Reading a minibinder's interface with a viral hydrolase

The target is a hydrolase from Loccivirinae, or possibly one domain of it: MHKKTAAIGTLLASMTMVVGISTNAEAATIRSKAYSVAKAQLGDRYCGGNKKSCGGSVGPNSFDCSGLVQYSYKKAGKYVPRTTQSQFKASKDITVNQRQLGDVIYFSHKGTRDHFHVGIYAGSGYMIHANAGSYYGKKVIKEKISSYWGKNYNADYRRLG

The starting binder has 86 residues: QQSFAGVSPADLRRDLAVARRVLRRFYRIRRRLRARGLSDEEAQRQAIARAGISEDELERMVALKSGDLRFYRASPRFRRRLRRLQ

Predicted structure:
Amino acid sequence: MHKKTAAIGTLLASMTMVVGISTNAEAATIRSKAYSVAKAQLGDRYCGGNKKSCGGSVGPNSFDCSGLVQYSYKKAGKYVPRTTQSQFKASKDITVNQRQLGDVIYFSHKGTRDHFHVGIYAGSGYMIHANAGSYYGKKVIKEKISSYWGKNYNADYRRLG
Amino acid sequence: QQSFAGVSPADLRRDLAVARRVLRRFYRIRRRLRARGLSDEEAQRQAIARAGISEDELERMVALKSGDLRFYRASPRFRRRLRRLQ
């Protein structure tokens, strides 16, 4: 005769709050919002050097690479530094496998640590970035990282929020 | 292999002109919505809808306008869509 083990476990209201949930949820919300803001800038003009002639570099309608990141995070409620290099210093290292929407990718020339460009991770190996126009027009675009940038430069995956 | 095989220069000019026109309408709408106080994301969503395109089509038209022809060359469906928007 098989002993029927009574399922004594109540349908547990497993809504128990996990330690650290609010802090991690806030960071994930900021990254997700920054991604959504960056996506909403697709096709906006690239403008380097904060020149008035192209509308400035930190939004709301034109950007340079780090200006797009700063604008997107500002709209998500987090200040990040203005320049690519200062943003990199303020970020945390992550692995490729840890990347999530709104994380950032800093590019440097091979053999150097002179980070000169940044994009916002857009999932599926894509980034959104304000492209300076070397290969494509001067615009905020969504681009597969491996097709040019990851191929030709060091790519450092980082977390700002 | 990035040639215009199957797409004439005249076809490209016409299709690019359509993408530019659709994008101008999209950006005009989005700018007005932002000026009325909508968030970037809500203005984006409403401008896409009012321009009569999808989010994917917006991404592809931005790429085409920027000079990235890879998807445009590879997708007869996208080219047919541009012709219907003409």

The site spans the target's helical stretch from K33 to Q41, the L42–D44 loop after it, and a loop and strand from Y136 to K142, with P60, N61, Y71 and K75 alongside. Every structure and binding outcome here is a computed prediction, with no laboratory measurement behind it. Each trial makes swaps in the binder and is compared with the parent, the best design so far.

Q: What does Y27→V/S66→A/G67→M do?

A: The model rates binding far less likely and finds no reliable placement. Valine cannot reproduce the hydrogen bond from Y27, in helix 1, to the target's L42 backbone. Further along, S66 bonds to target G137 backbone to backbone, and G67 grazes target Y136. No single swap can be blamed.

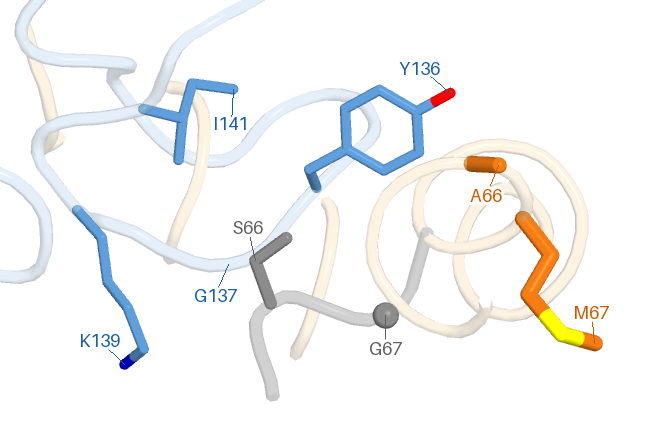
S66→A/G67→M overlaid on the parent's pose near target Y136 and G137, with old side chains gray, new ones orange and target residues blue. Each close-up shows one of several predicted models, with close polar atoms joined by dashes; the description keeps to bonds found in a majority of the models.

Q: How does E41→H/E59→N/D68→F fare?

A: Predicted binding becomes much less likely. The parent's E41 and E59 form salt bridges with target K33 and K142, and loop residue D68 rests against target Y136. The variant's position is uncertain, but removing acids that face lysines is a plausible cost.

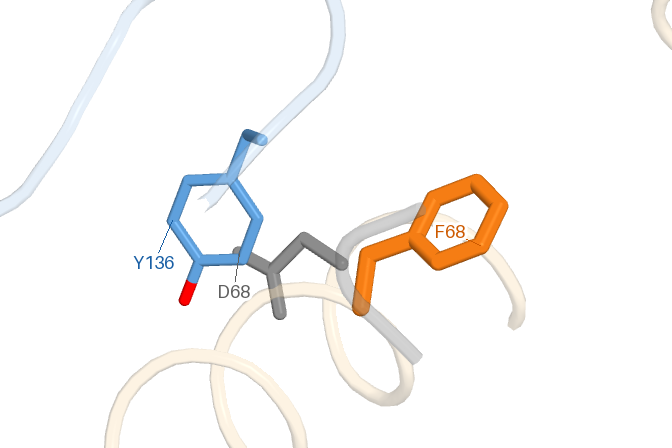
D68→F overlaid on the parent's pose beside target Y136.

Q: What about Y27→F/R34→E/D68→P?

A: This design is less likely to bind, by the model, and has no dependable pose. Phenylalanine lacks the Y27 hydroxyl, and proline constrains the loop. Glutamate cannot donate the hydrogen bonds that R34, in helix 1, gives to target Q41 and the A40 backbone. Any of these could matter.

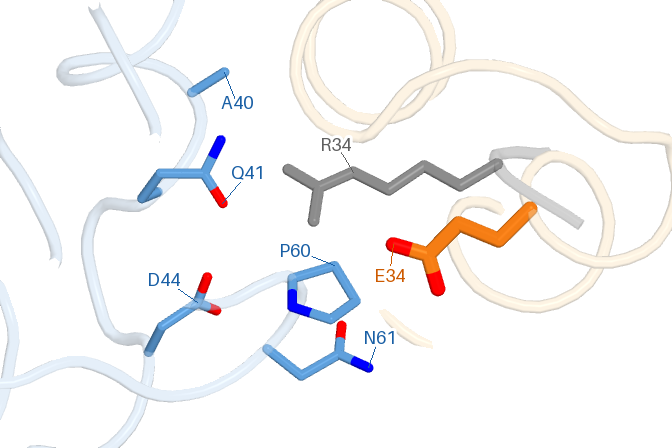
R34→E overlaid on the parent's pose near target A40, Q41 and D44.

Q: What happens with K65→W?

A: The model finds it more likely to bind. K65, in helix 3, lies against target K139, putting like charges close together. Tryptophan keeps the contact without the charge, so it probably relieves repulsion while offering a broad face to the lysine's hydrocarbon stem. This becomes the parent.

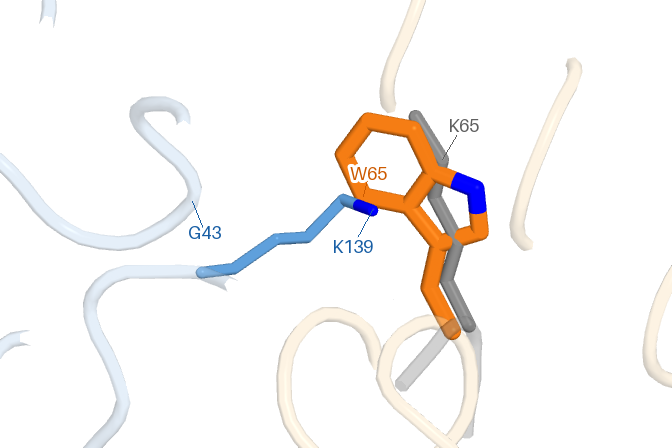
K65→W with target G43 and K139.

Q: And R30→I/E41→L/V62→P?

A: The computed chance of binding falls steeply, leaving no trustworthy pose. Isoleucine and leucine cannot form the salt bridges that R30 and E41 make with target D44 and K33. Proline may also distort helix 3, where V62 nestles against target L42, G43 and I141.

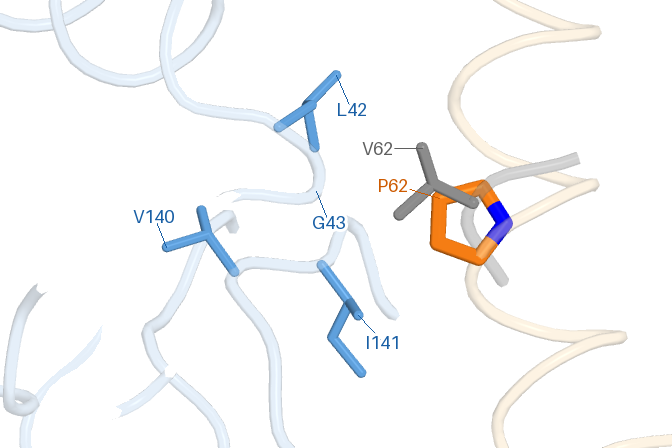
V62→P overlaid on the parent's pose near target L42, G43 and I141.

Q: What does R30→L do alone?

A: Binding is far less likely in the model, which cannot settle on a placement. From helix 1, R30 pairs with target D44 and hydrogen-bonds to the target's A40 backbone. A leucine side chain does neither, suggesting that this spot needs a long, positive hydrogen-bond donor.

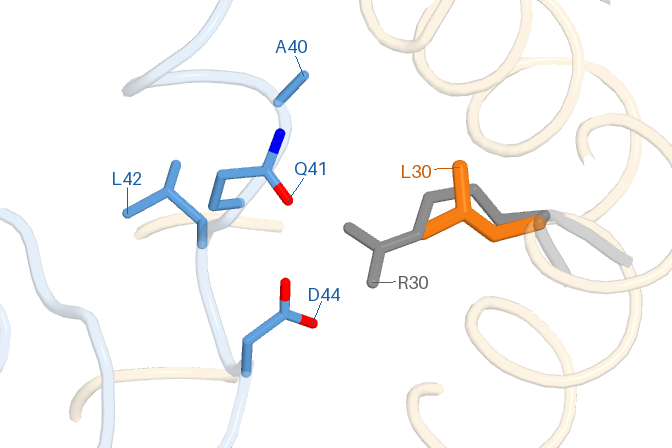
R30→L overlaid on the parent's pose near target A40 and D44.

Q: How does R34→F/E41→D/R70→Y compare?

A: It is predicted to be much less likely to bind, with no clear pose. Phenylalanine removes the R34 donors, and aspartate keeps the E41 charge but shortens its reach toward target K33. In this parent, R70 of helix 4 hydrogen-bonds to target S147 and makes a salt bridge with target E143, which tyrosine cannot match.

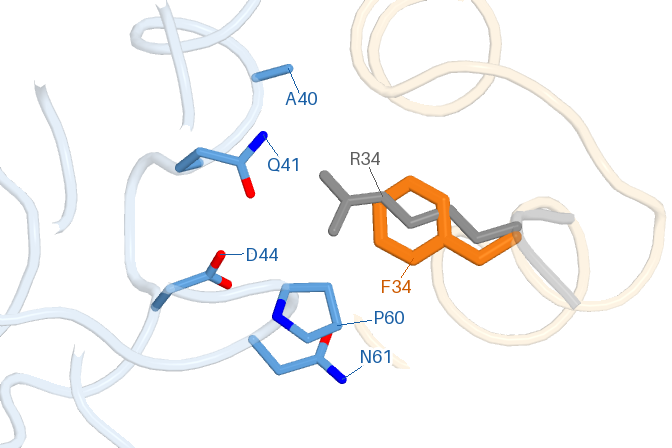
R34→F overlaid on the parent's pose near target A40 and Q41.

Q: What comes of E41→H/Q44→H/E59→N?

A: Modelled binding is far less likely, and the placement is unresolved. The acids facing target K33 and K142 are again removed together, a possible shared cause. Q44, in helix 2, touches target A40 and bonds to the target's K39 backbone, but its swap cannot be judged separately.

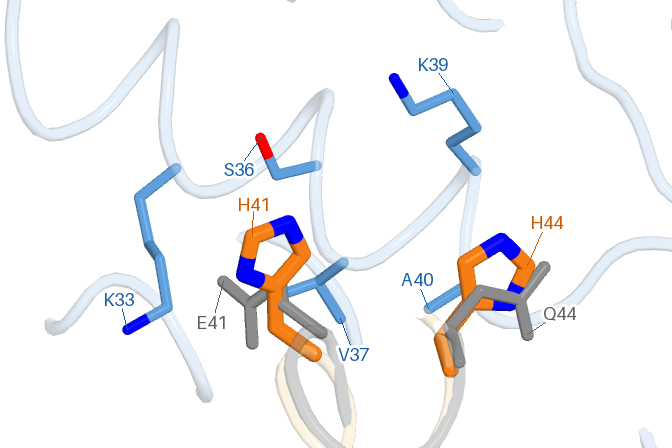
E41→H/Q44→H overlaid on the parent's pose near target K33, K39 and A40.

Q: What about Y27→Q/S66→L/R70→Y?

A: The model makes binding much less likely and offers no firm pose. Glutamine gives up the ring lying over target G43, leucine adds bulk where S66 skims target Y135–G137 and I141, and tyrosine removes the charge facing target E143. Their effects are entangled.

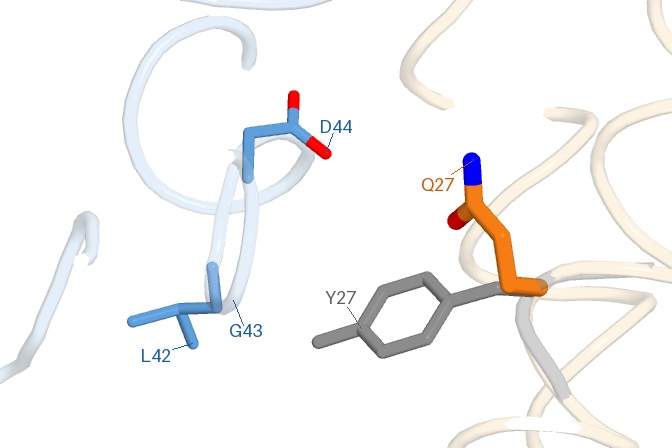
Y27→Q overlaid on the parent's pose near target L42 and G43.

Q: How does R34→F fare by itself?

A: It is far less likely to bind, by the model, and cannot be placed reliably. A bulky nonpolar ring cannot hydrogen-bond to target Q41 or the A40 backbone as arginine does. This swap alone could therefore account for the earlier result that included it.

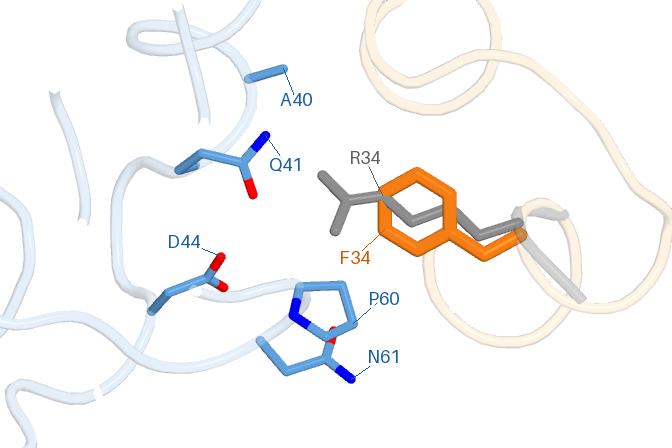
R34→F overlaid on the parent's pose near target A40, Q41 and N61.

Q: And Y27→S/E41→A/S66→M?

A: The predicted likelihood of binding drops sharply, with the pose in doubt. Serine and alanine are probably too short to replace the contacts of Y27 with target L42 and G43, or of E41 with target K33 and S36. Methionine may crowd the target loop around G137.

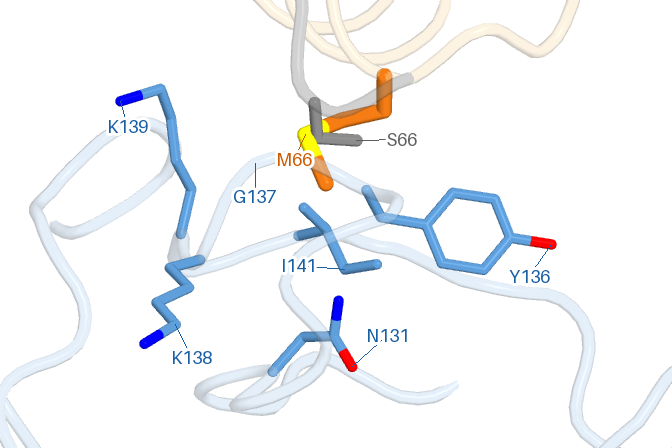
S66→M with target Y136, G137, K139 and I141.

Q: What does I48→A do?

A: Binding becomes more likely, by the model. Neither residue at this helix 2 position keeps steady contact with the target. Elsewhere, Q44 loses its bond to the target's K39 backbone and E55 loses its packing against that lysine, so the contacts do not explain the gain. A48 is carried forward.

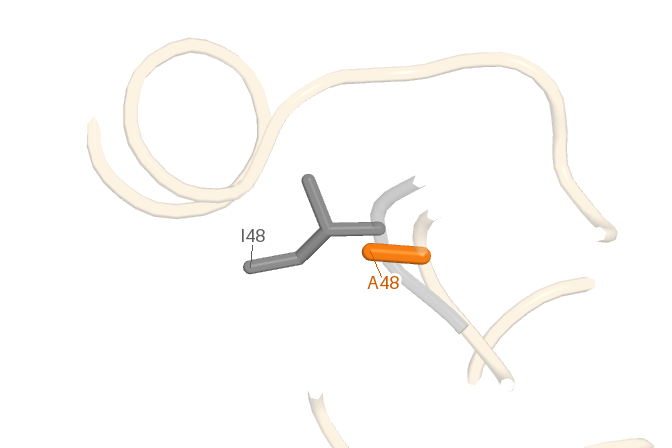
I48→A, with no target residue near enough to draw.

Q: What happens with R70→E?

A: The model judges it far less likely to bind. R70 now only brushes target Y136, K144 and S147, and glutamate makes no lasting contact. R34 even gains a salt bridge to target D44 and a hydrogen bond to target N61. The contacts leave this drop unexplained.

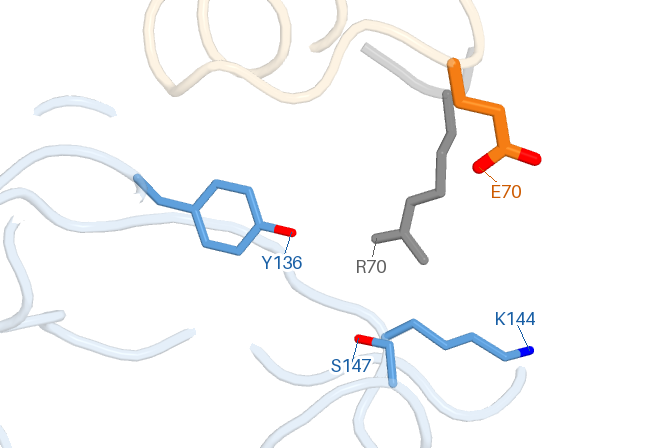
R70→E with target Y136, K144 and S147.

Q: What about M61→L/D68→N/R70→E?

A: This combination is more likely to bind in the model and becomes the parent. Position 61, in helix 3, has no steady target contact before or after, N68 leans on target Y136 as D68 did, and E70 again holds no contact. Since R70→E alone hurts, one or both companions apparently offset it. Removing the D68 charge near the new glutamate might help, but the contacts give no answer.

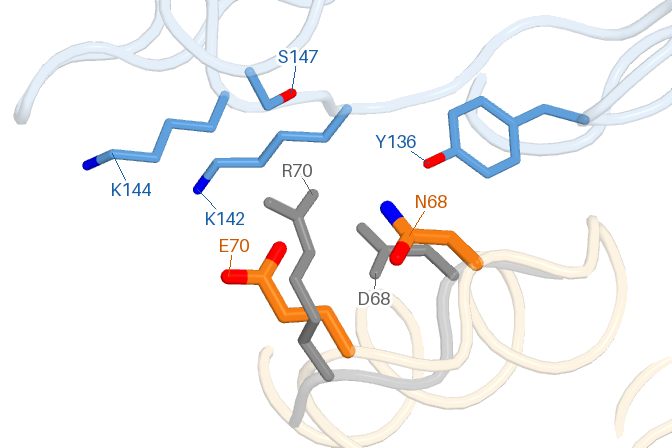
D68→N/R70→E with target Y136, K144 and S147.

Q: How does R30→H/E41→T/Q44→I compare?

A: Binding is predicted to be much less likely, and no convincing pose emerges. Histidine is shorter than R30 and mostly neutral, so it probably cannot keep the salt bridge to target D44. The other swaps put branched side chains into helix 2, against target S36 and A40, and may contribute.

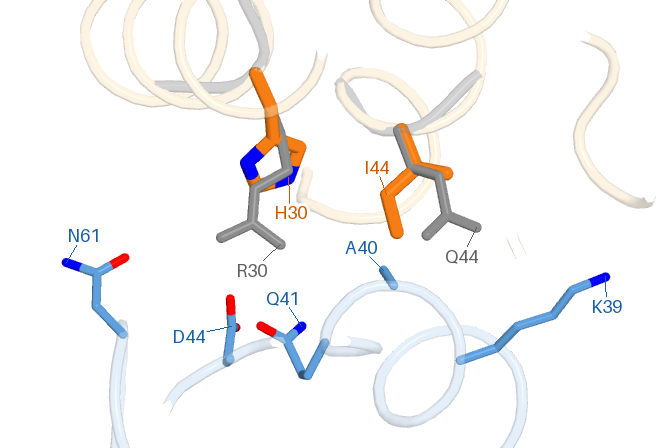
R30→H/Q44→I overlaid on the parent's pose near target A40 and D44.

Q: What comes of Y27→R/R34→K/Q44→H?

A: By the model it is more likely to bind, and all these swaps are kept. R27 still covers target G43 and bonds to that residue's backbone instead of L42's. K34 keeps target Q41 and trades the A40 backbone for N61 and the P60 backbone. H44 stays against target A40 and adds a bond to its backbone.

Nearby, R30 gains contact with target Q41 and a bond to the L42 backbone, and R31 meets target N61, while E59 packs less closely with target K142. The rearranged hydrogen bonds plausibly explain the gain, though no swap can claim it alone.

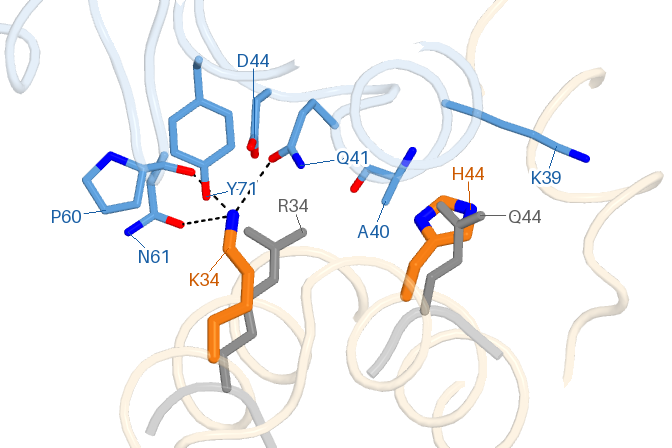
R34→K/Q44→H with target A40, Q41, P60 and N61.

Q: What does K34→N do?

A: It leaves the design far less likely to bind in the model, with no secure placement. Asparagine can donate hydrogen bonds, but it is uncharged and probably too short to span target Q41, N61 and the P60 backbone. Polarity alone seems insufficient.

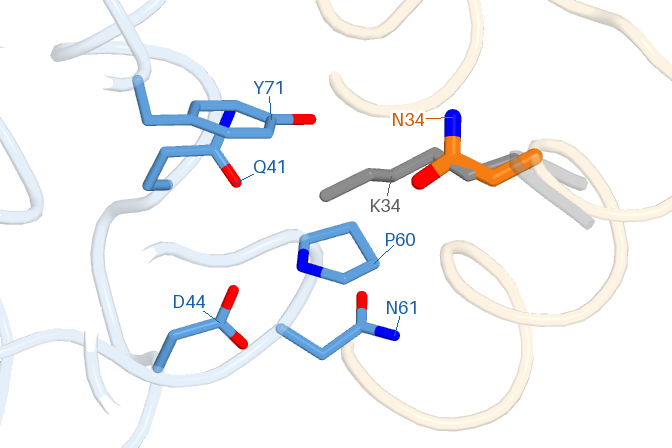
K34→N overlaid on the parent's pose near target Q41, P60 and N61.

The best design carries Y27→R/R34→K/Q44→H/I48→A/M61→L/K65→W/D68→N/R70→E. It is predicted to be far more likely to bind than the start, and its interface is modelled with confidence: QQSFAGVSPADLRRDLAVARRVLRRFRRIRRRLKARGLSDEEAHRQAAARAGISEDELERLVALWSGNLEFYRASPRFRRRLRRLQ

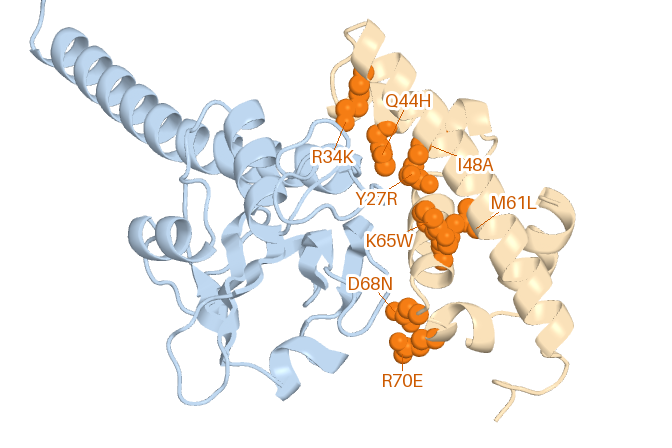
The final complex, with the target pale blue, the binder pale orange and side chains that differ from the start as orange spheres.

The predictions favor long, positive hydrogen-bond donors on binder helix 1: arginine at 30 for target D44 and the neighboring backbone, and lysine or arginine at 34 for target Q41. Single swaps argue against leucine at 30 and phenylalanine or asparagine at 34. At binder position 65, they favor an uncharged aromatic over a lysine facing target K139.

With less direct support, the predictions favor keeping the binder's acids, D40, E41 and E59, opposite target K75, K33 and K142. R27 and H44 supply bonds to the target backbone, nonpolar V62 covers target G43 and I141, and small S66 and polar N68 fit the target's Y136–G137 loop. Stripping the acids, adding bulk at 66 and introducing proline all fare poorly, though only tested in combinations. Binder positions without steady contacts, such as 48 and 70, also shift the predictions, so they are best judged with the rest of the sequence in place.